# Designing a minibinder against a DUF6916 family protein

The target is a DUF6916 family protein from Bacterioplanoides.

Target sequence: MDYSLFKSVEGQTFHLADFTPDILTLKEVSDKNINGQWYTFSLLFSSNNNSLSQATYQLSHPELGKLDVFLVPIGKYYPDCDEMVYECVFNLPADDA

Starting binder sequence: QLANSQERLKENPELYEKATDKIDERLEELLEEAGLDDREGYEEYIAKAREIVAEVIAEVLSQ

The predicted pose of the binder on its target:
């Protein structure tokens, strides 16, 4: 799973599982941070399903296929927002290639 | 050689539990300090929460 692939689909929707109405919208792919032998980036999703607990979920996307992601519910963008923000952090070995 | 964070968390229950526990602790602490009165307060909280989650994941996986 590749940082540039996520950047290419920023703003698009992911399904929580095949054939489910629950969607998550990829609102932001953070910049990469390189920390010695690791690099880190995060995905911010928003969803009208504000009841997802902190856990690993299988998402699907027509171009990326199925992926397992650890989602952390972190909050809302503003007081009356109906959507919850979820974060998925990728921490990868720094690839010198 | 090293698998990415998502694969390691999925396949290693001890890392998954440790990450989950630390995230919960840190976010609870942040919520107690947060001024969630207006839009600016929520936006600042989101920015801080997002950094905390990334920090914890990196910390847990570096063990």
């Amino acid at each position: 799973m590749d940082y540039s692939l996520f950047k290419s689909v920023e703003g698009q929707t992911f399904h929580l599982a095949d054939f489910t109405p629950d969607i998550l919208t990829l609102k932001e792919v953070s910049d990469k941070n390189i920390n010695g032998q690791w690099y880190t980036f995060s995905l911010l999703f928003s969803s009208n399903n504000n009841s997802l607990s902190q856990a690993t979920y299988q998402l699907s996307h027509p171009e990326l296929g199925k992926l397992d992601v650890f989602l952390v519910p972190i909050g809302k963008y503003y007081p009356d927002c109906d959507e919850m923000v979820y974060e998925c952090v990728f921490n990868l070995p720094a690839d010198d290639a | 050689q090293l698998a990415n964070s998502q694969e390691r968390l999925k396949e290693n229950p001890e890392l998954y539990e440790k990450a989950t526990d630390k995230i919960d602790e840190r976010l609870e602490e942040l919520l107690e300090e947060a001024g969630l009165d207006d839009r600016e307060g929520y936006e600042e909280y989101i920015a801080k929460a997002r950094e905390i989650v990334a920090e914890v994941i990196a910390e847990v996986l570096s063990q």

All structures and outcomes here are computed predictions, and none has been checked by experiment.

## The binder's N-terminus and the target's 77–79 loop

For L2M, the predicted verdict is strongly destabilizing for binding compared with the reference, meaning the best design so far, which at this point is the starting one. Binder Leu2 sits in the N-terminal loop against target Trp38 and Pro93, and with methionine the complex cannot be placed reliably. Branched leucine may fit that surface better than a flexible chain, though there is no dependable structure to confirm this.

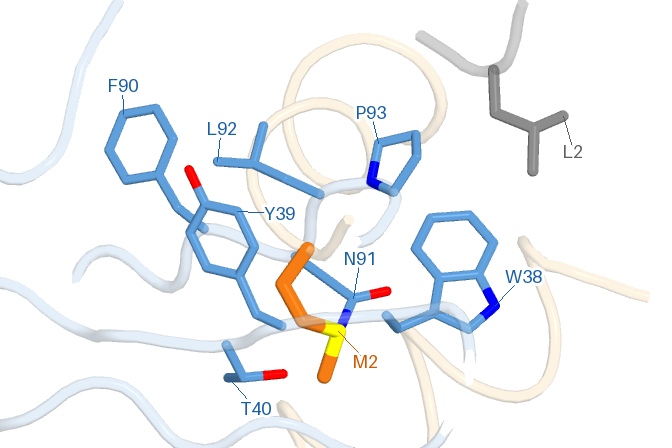
L2M laid onto the reference pose near target Trp38 and Pro93, with the old side chain gray, the new one orange and target residues blue. Each close-up shows one of several predicted models, with close polar atoms joined by dashes; the text goes by what most predictions agree on, which may be fewer bonds.

R39E is predicted to make binding little different. Binder Arg39, in helix 3, rests on target Tyr78, whereas glutamate only grazes Tyr77, Tyr78 and Pro79. Binder Arg50 also loses its hydrogen bond to target Ser42. Since the charge can be reversed at so little cost, position 39 seems not to need a positive one. The reference stays.

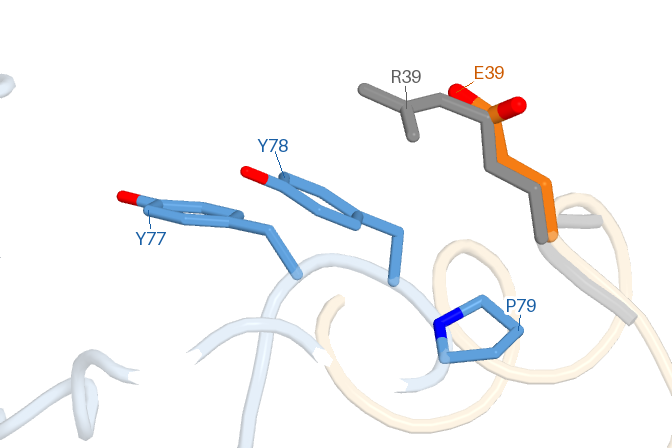
R39E beside target Tyr77, Tyr78 and Pro79.

R39V with A58L likely gives a much looser binder than the reference, going by the prediction. No reliable pose emerges. Valine replaces the arginine on target Tyr78, and leucine enlarges a helix 3 alanine that only brushes target Asn91. This round cannot separate their effects.

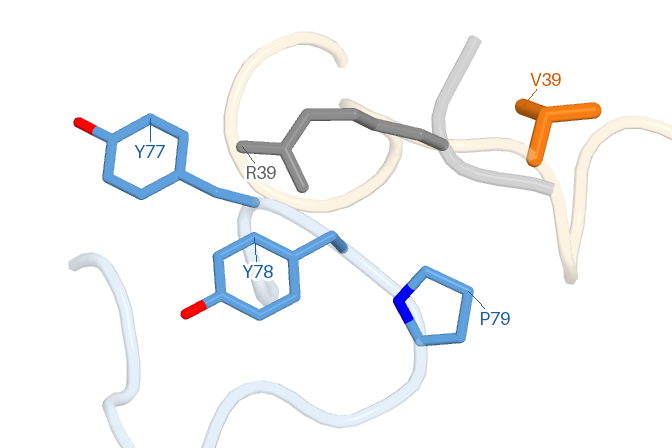
R39V laid onto the reference pose by target Tyr77, Tyr78 and Pro79.

## Helices 1 and 2 around target Asp68 and Phe70

K10Y with D38F is predicted to destabilize binding. Binder Lys10, in helix 1, lies against target Asp68 and forms a salt bridge with it, while the uncharged tyrosine hardly reaches Asp68 or Thr56. In the binder's loop, Asp38 skims target Pro79, and phenylalanine finds no lasting partner. The lost salt bridge is a plausible cause, but helix 3 also loses packing, including binder Tyr45 on target Ile74. Neither mutation is kept.

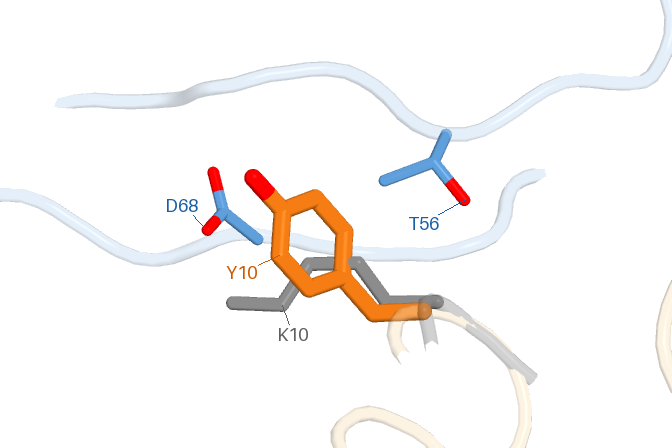
K10Y next to target Thr56 and Asp68.

Q6A leaves predicted binding about the same. Binder Gln6, in helix 1, packs against target Val69 and Phe90 and hydrogen-bonds to the backbone of Phe70 and Val89. Alanine cannot make those bonds, but nestles against Asp68, Val69 and Phe70. Nearby, binder Ser5 loses part of its hold on target Asn91, while binder Arg8 gains contact with target Trp38. The gains may offset the losses, and the reference keeps glutamine.

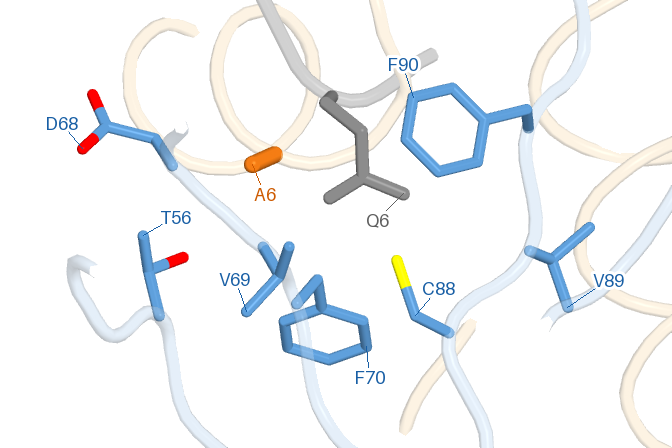
Q6A among target Asp68, Val69, Phe70, Val89 and Phe90.

D24H is expected to bind neither tighter nor looser than the reference, and is not adopted. Binder Asp24, in helix 2, is only just within reach of target Gln54, and histidine makes no persistent contact. That fits a position at the rim of the interface.

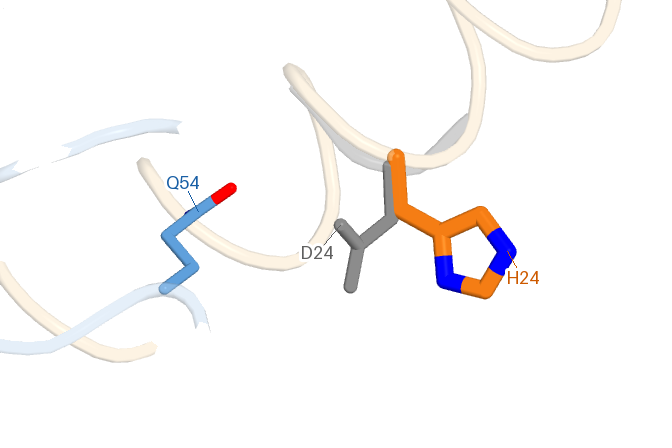
D24H near target Gln54.

For Y16W with Y42V, the computed verdict is destabilizing. In helix 2, tryptophan keeps the contact that binder Tyr16 makes with target Phe70, adding packing on Ala55 and a hydrogen bond to Thr56. In helix 3, however, binder Tyr42 spans target Lys76 through Pro79, and valine reaches only Tyr77. Binder Ile46 also slips off target Lys76 and Val85. I suspect the loss of the broad ring at 42, although the pairing prevents a firm assignment.

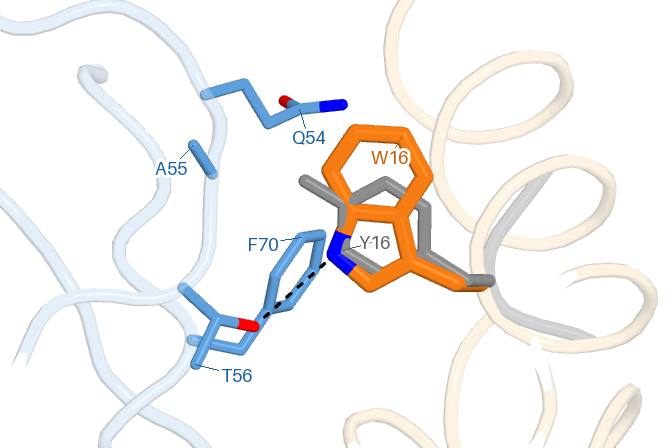
Y16W beside target Gln54, Ala55, Thr56 and Phe70.

Q6L with A58S is predicted to make binding far weaker, and the complex has no trustworthy arrangement. Leucine cannot reproduce the hydrogen bonds of binder Gln6, but neither can alanine, which is tolerated. Its branched bulk could be the difficulty, or the serine at 58 near target Asn91.

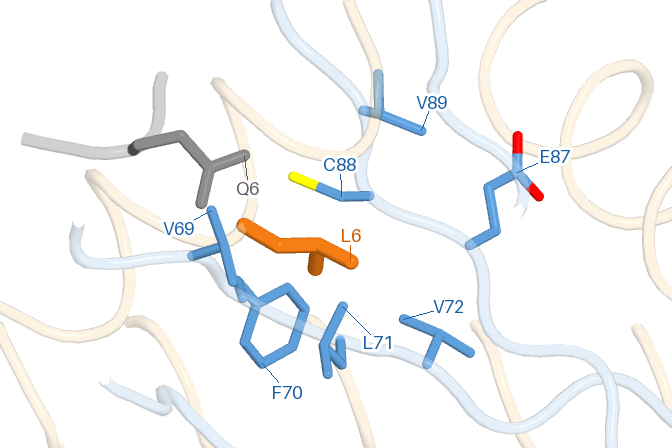
Q6L laid onto the reference pose among target Val69, Phe70, Cys88 and Val89.

Q6S likely leaves the binder about as tight as the reference in the model. Serine contacts target Val69 and Phe70 and preserves the hydrogen bond to the Phe70 backbone, but loses the one to Val89. As with alanine, binder Ser5 gives up some contact with target Asn91, and here binder Ser62 gains a hydrogen bond to that residue. Small side chains appear acceptable without offering an advantage, so the reference stands.

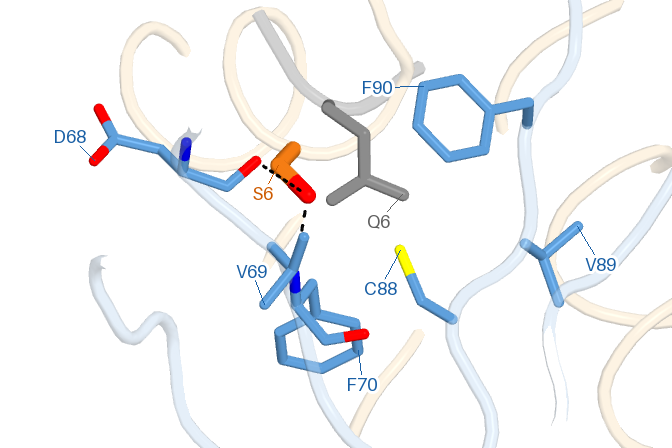
Q6S among target Val69, Phe70, Val89 and Phe90.

For Q6N, the predicted verdict is stabilizing. Asparagine retains glutamine's hydrogen bonds to the backbone of target Phe70 and Val89, along with the packing on Val69. It lets go of target Phe90, which binder Asn4 picks up, and Ser5 keeps its contacts. An amide one methylene shorter may satisfy the same backbone groups with less flexibility to surrender. Q6N enters the reference.

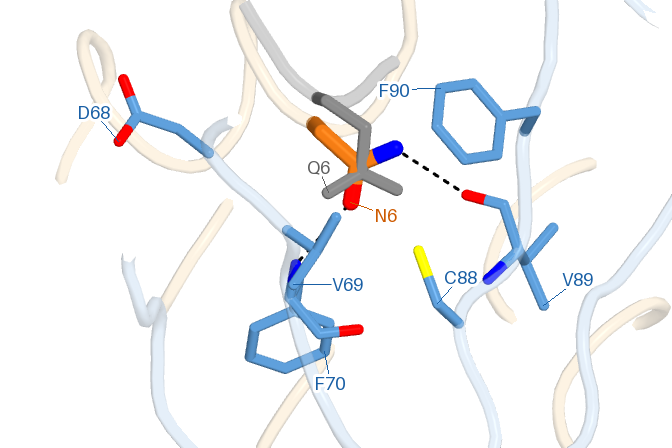
Q6N among target Val69, Phe70, Val89 and Phe90.

A3K with Y16L makes predicted binding stronger. In the N-terminal loop, lysine only grazes target Pro93, much as alanine does. Leucine at 16 takes over the tyrosine's packing on target Phe70, suggesting that a hydrophobic side chain suffices without a ring. Binder Thr20 also gains a side-chain hydrogen bond to target Gln54. These modest changes do not show which mutation helps, and both are carried forward with Q6N.

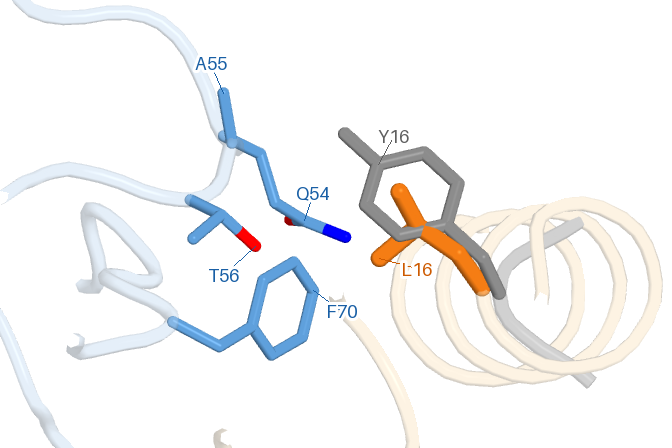
Y16L beside target Gln54, Ala55, Thr56 and Phe70.

## The target's 89–92 strand, Gln54 and the face under helix 3

N4T with R39D is expected to give a looser binder than this new reference. Threonine keeps the contacts of binder Asn4 with target Phe90 and Leu92. Aspartate at 39 gives up the packing on target Tyr78, and binder Arg50 stops packing against target Glu28. Glutamate made a similar retreat from Tyr78 at little cost, so that loss alone does not explain the result.

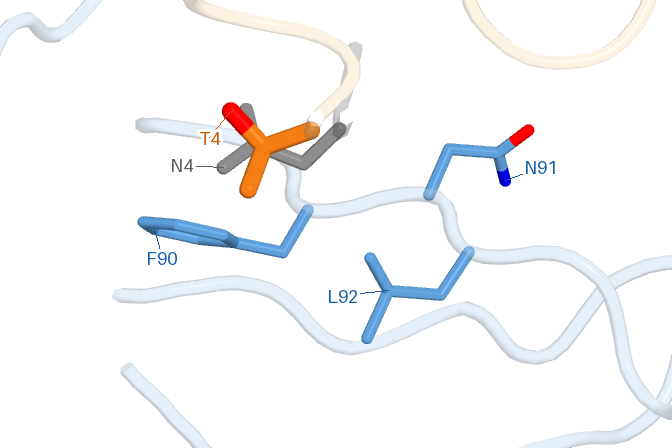
N4T against target Phe90, Asn91 and Leu92.

S5N with S62T is computed to destabilize binding. Binder Ser5, at the start of helix 1, hydrogen-bonds to the backbone of target Val89 and Asn91, and its own backbone pairs with that of Asn91. Asparagine preserves all this and adds packing on Phe90, while neither residue at 62 holds a target contact. Farther off, binder Arg50 loses packing on target Glu28 and Ser30, which may matter more than the local gain.

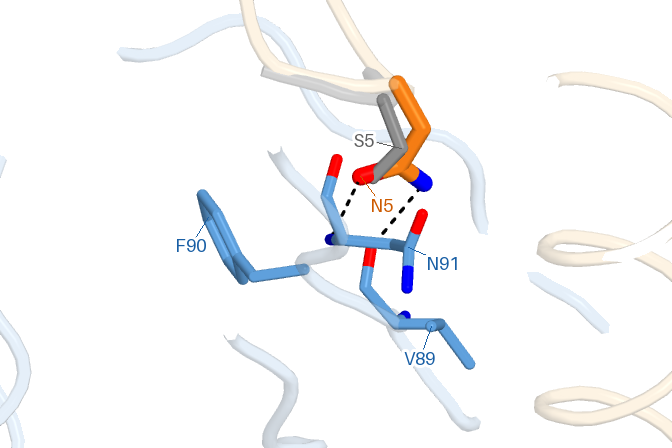
S5N along target Val89, Phe90 and Asn91.

N4T with T20M makes binding much weaker in the prediction, leaving no credible pose. Besides changing the residue against target Phe90 and Leu92, this pair replaces binder Thr20, the helix 2 partner of target Gln54. N4T was compatible with a pose alongside R39D, so suspicion leans toward the methionine.

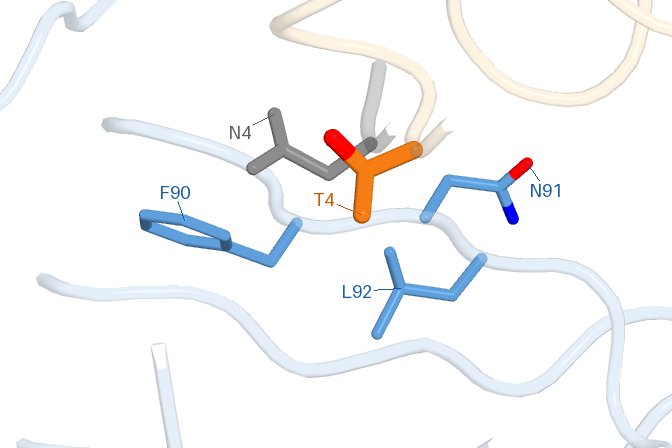
N4T laid onto the reference pose by target Phe90, Asn91 and Leu92.

S5N with I46L likely gives a looser binder than the reference, as modelled. Asparagine at 5 behaves as before, and binder Arg50 again loses packing on target Glu28 and Ser30. In helix 3, Ile46 fits against target Ile74, Gly75, Lys76, Tyr77 and Val85, whereas leucine keeps only Ile74 and Tyr77. Isoleucine's branching seems to fill this site better, but S5N is common to both weakened variants and could account for the decline.

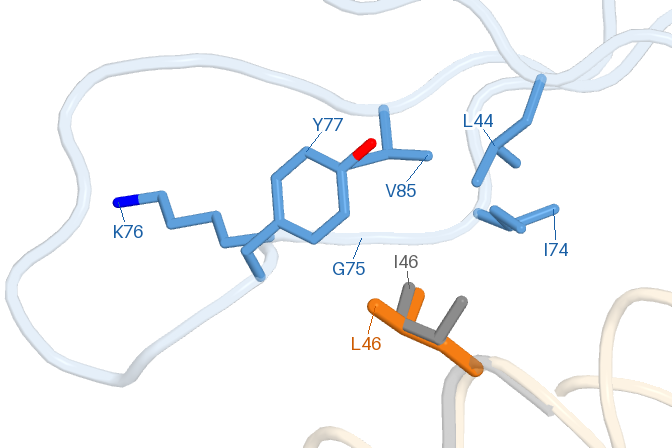
I46L among target Ile74, Gly75, Lys76, Tyr77 and Val85.

For A54L with A58L, the predicted verdict is strongly destabilizing, with no dependable placement of the binder. Binder Ala54 lies directly on target Val89, and Ala58 is one helical turn along, near target Asn91. Leucines here may prop helix 3 away from the strand, though their separate effects are unknown.

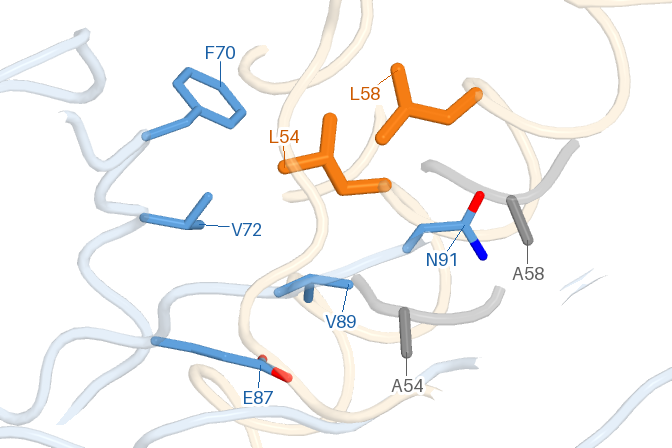
A54L and A58L laid onto the reference pose near target Phe70, Val89 and Asn91.

T20M alone is predicted to make binding far weaker. Again no reliable pose is found, so this mutation is enough to produce the collapse seen when it accompanied N4T. Methionine lacks the hydroxyl that binder Thr20 offers target Gln54, and its longer chain may also crowd the site. The earlier designs hold their pose without that side-chain bond, which makes poor fit an attractive explanation.

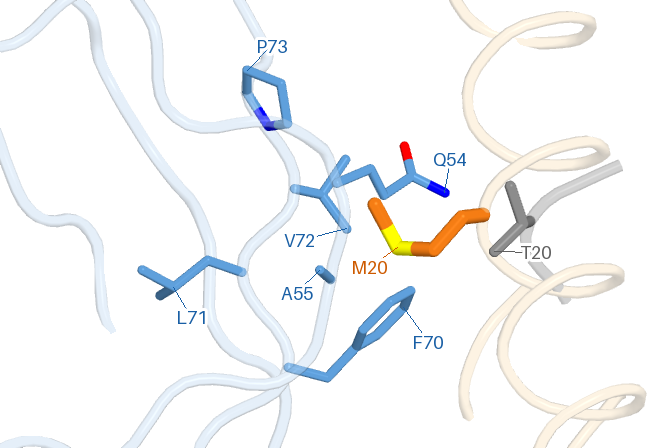
T20M laid onto the reference pose near target Gln54, Phe70 and Val72.

A58E with L61A is expected to be neither tighter nor looser than the reference, and is not retained. Glutamate at 58 reaches a new partner, hydrogen-bonding to target Asn35. Binder Leu61 by now only brushes target Asn91, and alanine makes similarly faint contact with Trp38 and Asn91. Position 58 can therefore accept a larger, polar side chain, at least when 61 shrinks.

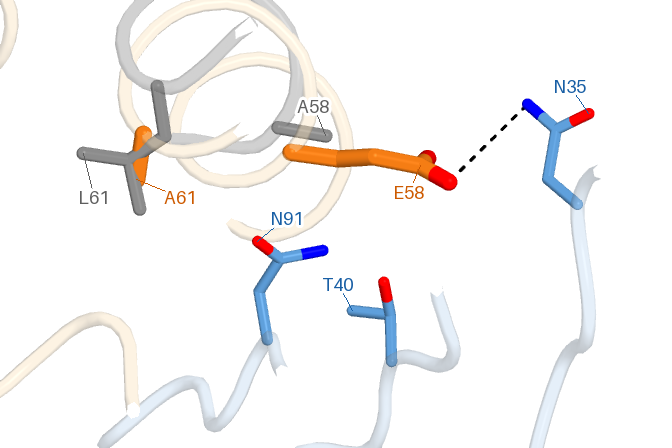
A58E and L61A near target Asn35, Thr40 and Asn91.

N4T with A58L is computed to be strongly destabilizing, and the binder adopts a different pose. Binder residue 4 leaves target Phe90 and Leu92 for Ser30, Ser42 and Leu44, while Leu58 lands on target Val72. These contacts reflect a displaced binder and should not be read as gains. Every variant carrying A58L fares much worse, which implicates it, although it is never tried alone.

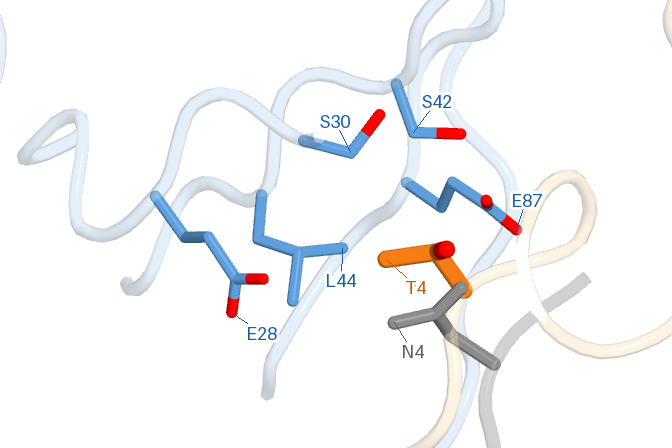
N4T, with the old binder laid onto the new pose, near target Glu28, Ser30, Ser42, Leu44 and Glu87.

## The complex as a whole

The best design carries A3K, Q6N and Y16L. It is predicted to bind better than the starting design, with a confidently modelled interface.

Final binder sequence: QLKNSNERLKENPELLEKATDKIDERLEELLEEAGLDDREGYEEYIAKAREIVAEVIAEVLSQ

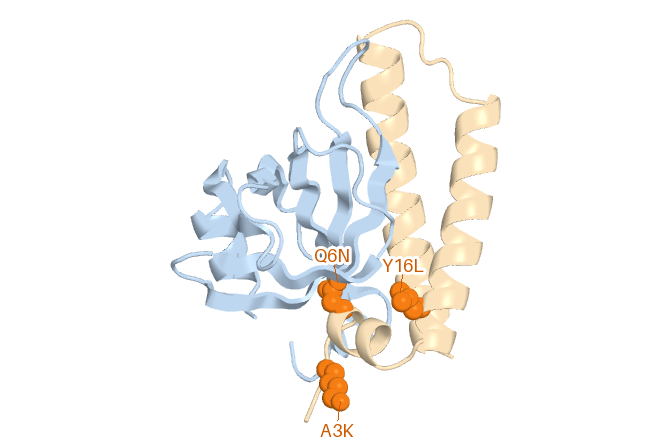
The final complex, with the target pale blue, the binder pale orange and the side chains that differ from the start as orange spheres.

## What this target wants from a binder

The predictions favor compact polar residues where helix 1 meets the target's exposed backbone: serine at binder position 5 for target Val89 and Asn91, and asparagine at 6 for Phe70 and Val89. Binder Asn4 rests on target Phe90 and Leu92, Lys10 supplies a positive charge for target Asp68, and Thr20 offers a small hydrogen-bonding partner to target Gln54.

Beside these, the modelled interface is largely hydrophobic. Binder Leu9, Leu16 and Ile57 cover target Phe70, Ile23 and Val53 meet Val72, and the small Ala54 lies on Val89. Binder Tyr45, Ile46 and Ala49 gather around target Ile74, Tyr42 spreads its ring across residues 76–79, and Arg50 forms a salt bridge with Glu28. Many of these positions are never mutated, so their roles are inferred from structure alone.

The predictions argue most clearly against methionine at binder positions 2 and 20. With less certainty, because the mutations come in pairs, they disfavor leucine at 6, 46, 54 or 58, threonine at 4, asparagine at 5, tyrosine at 10 and valine at 42. Positions 24 and 39 show some latitude. Throughout, preserving the close fit and backbone hydrogen bonds looks more promising than adding hydrophobic bulk.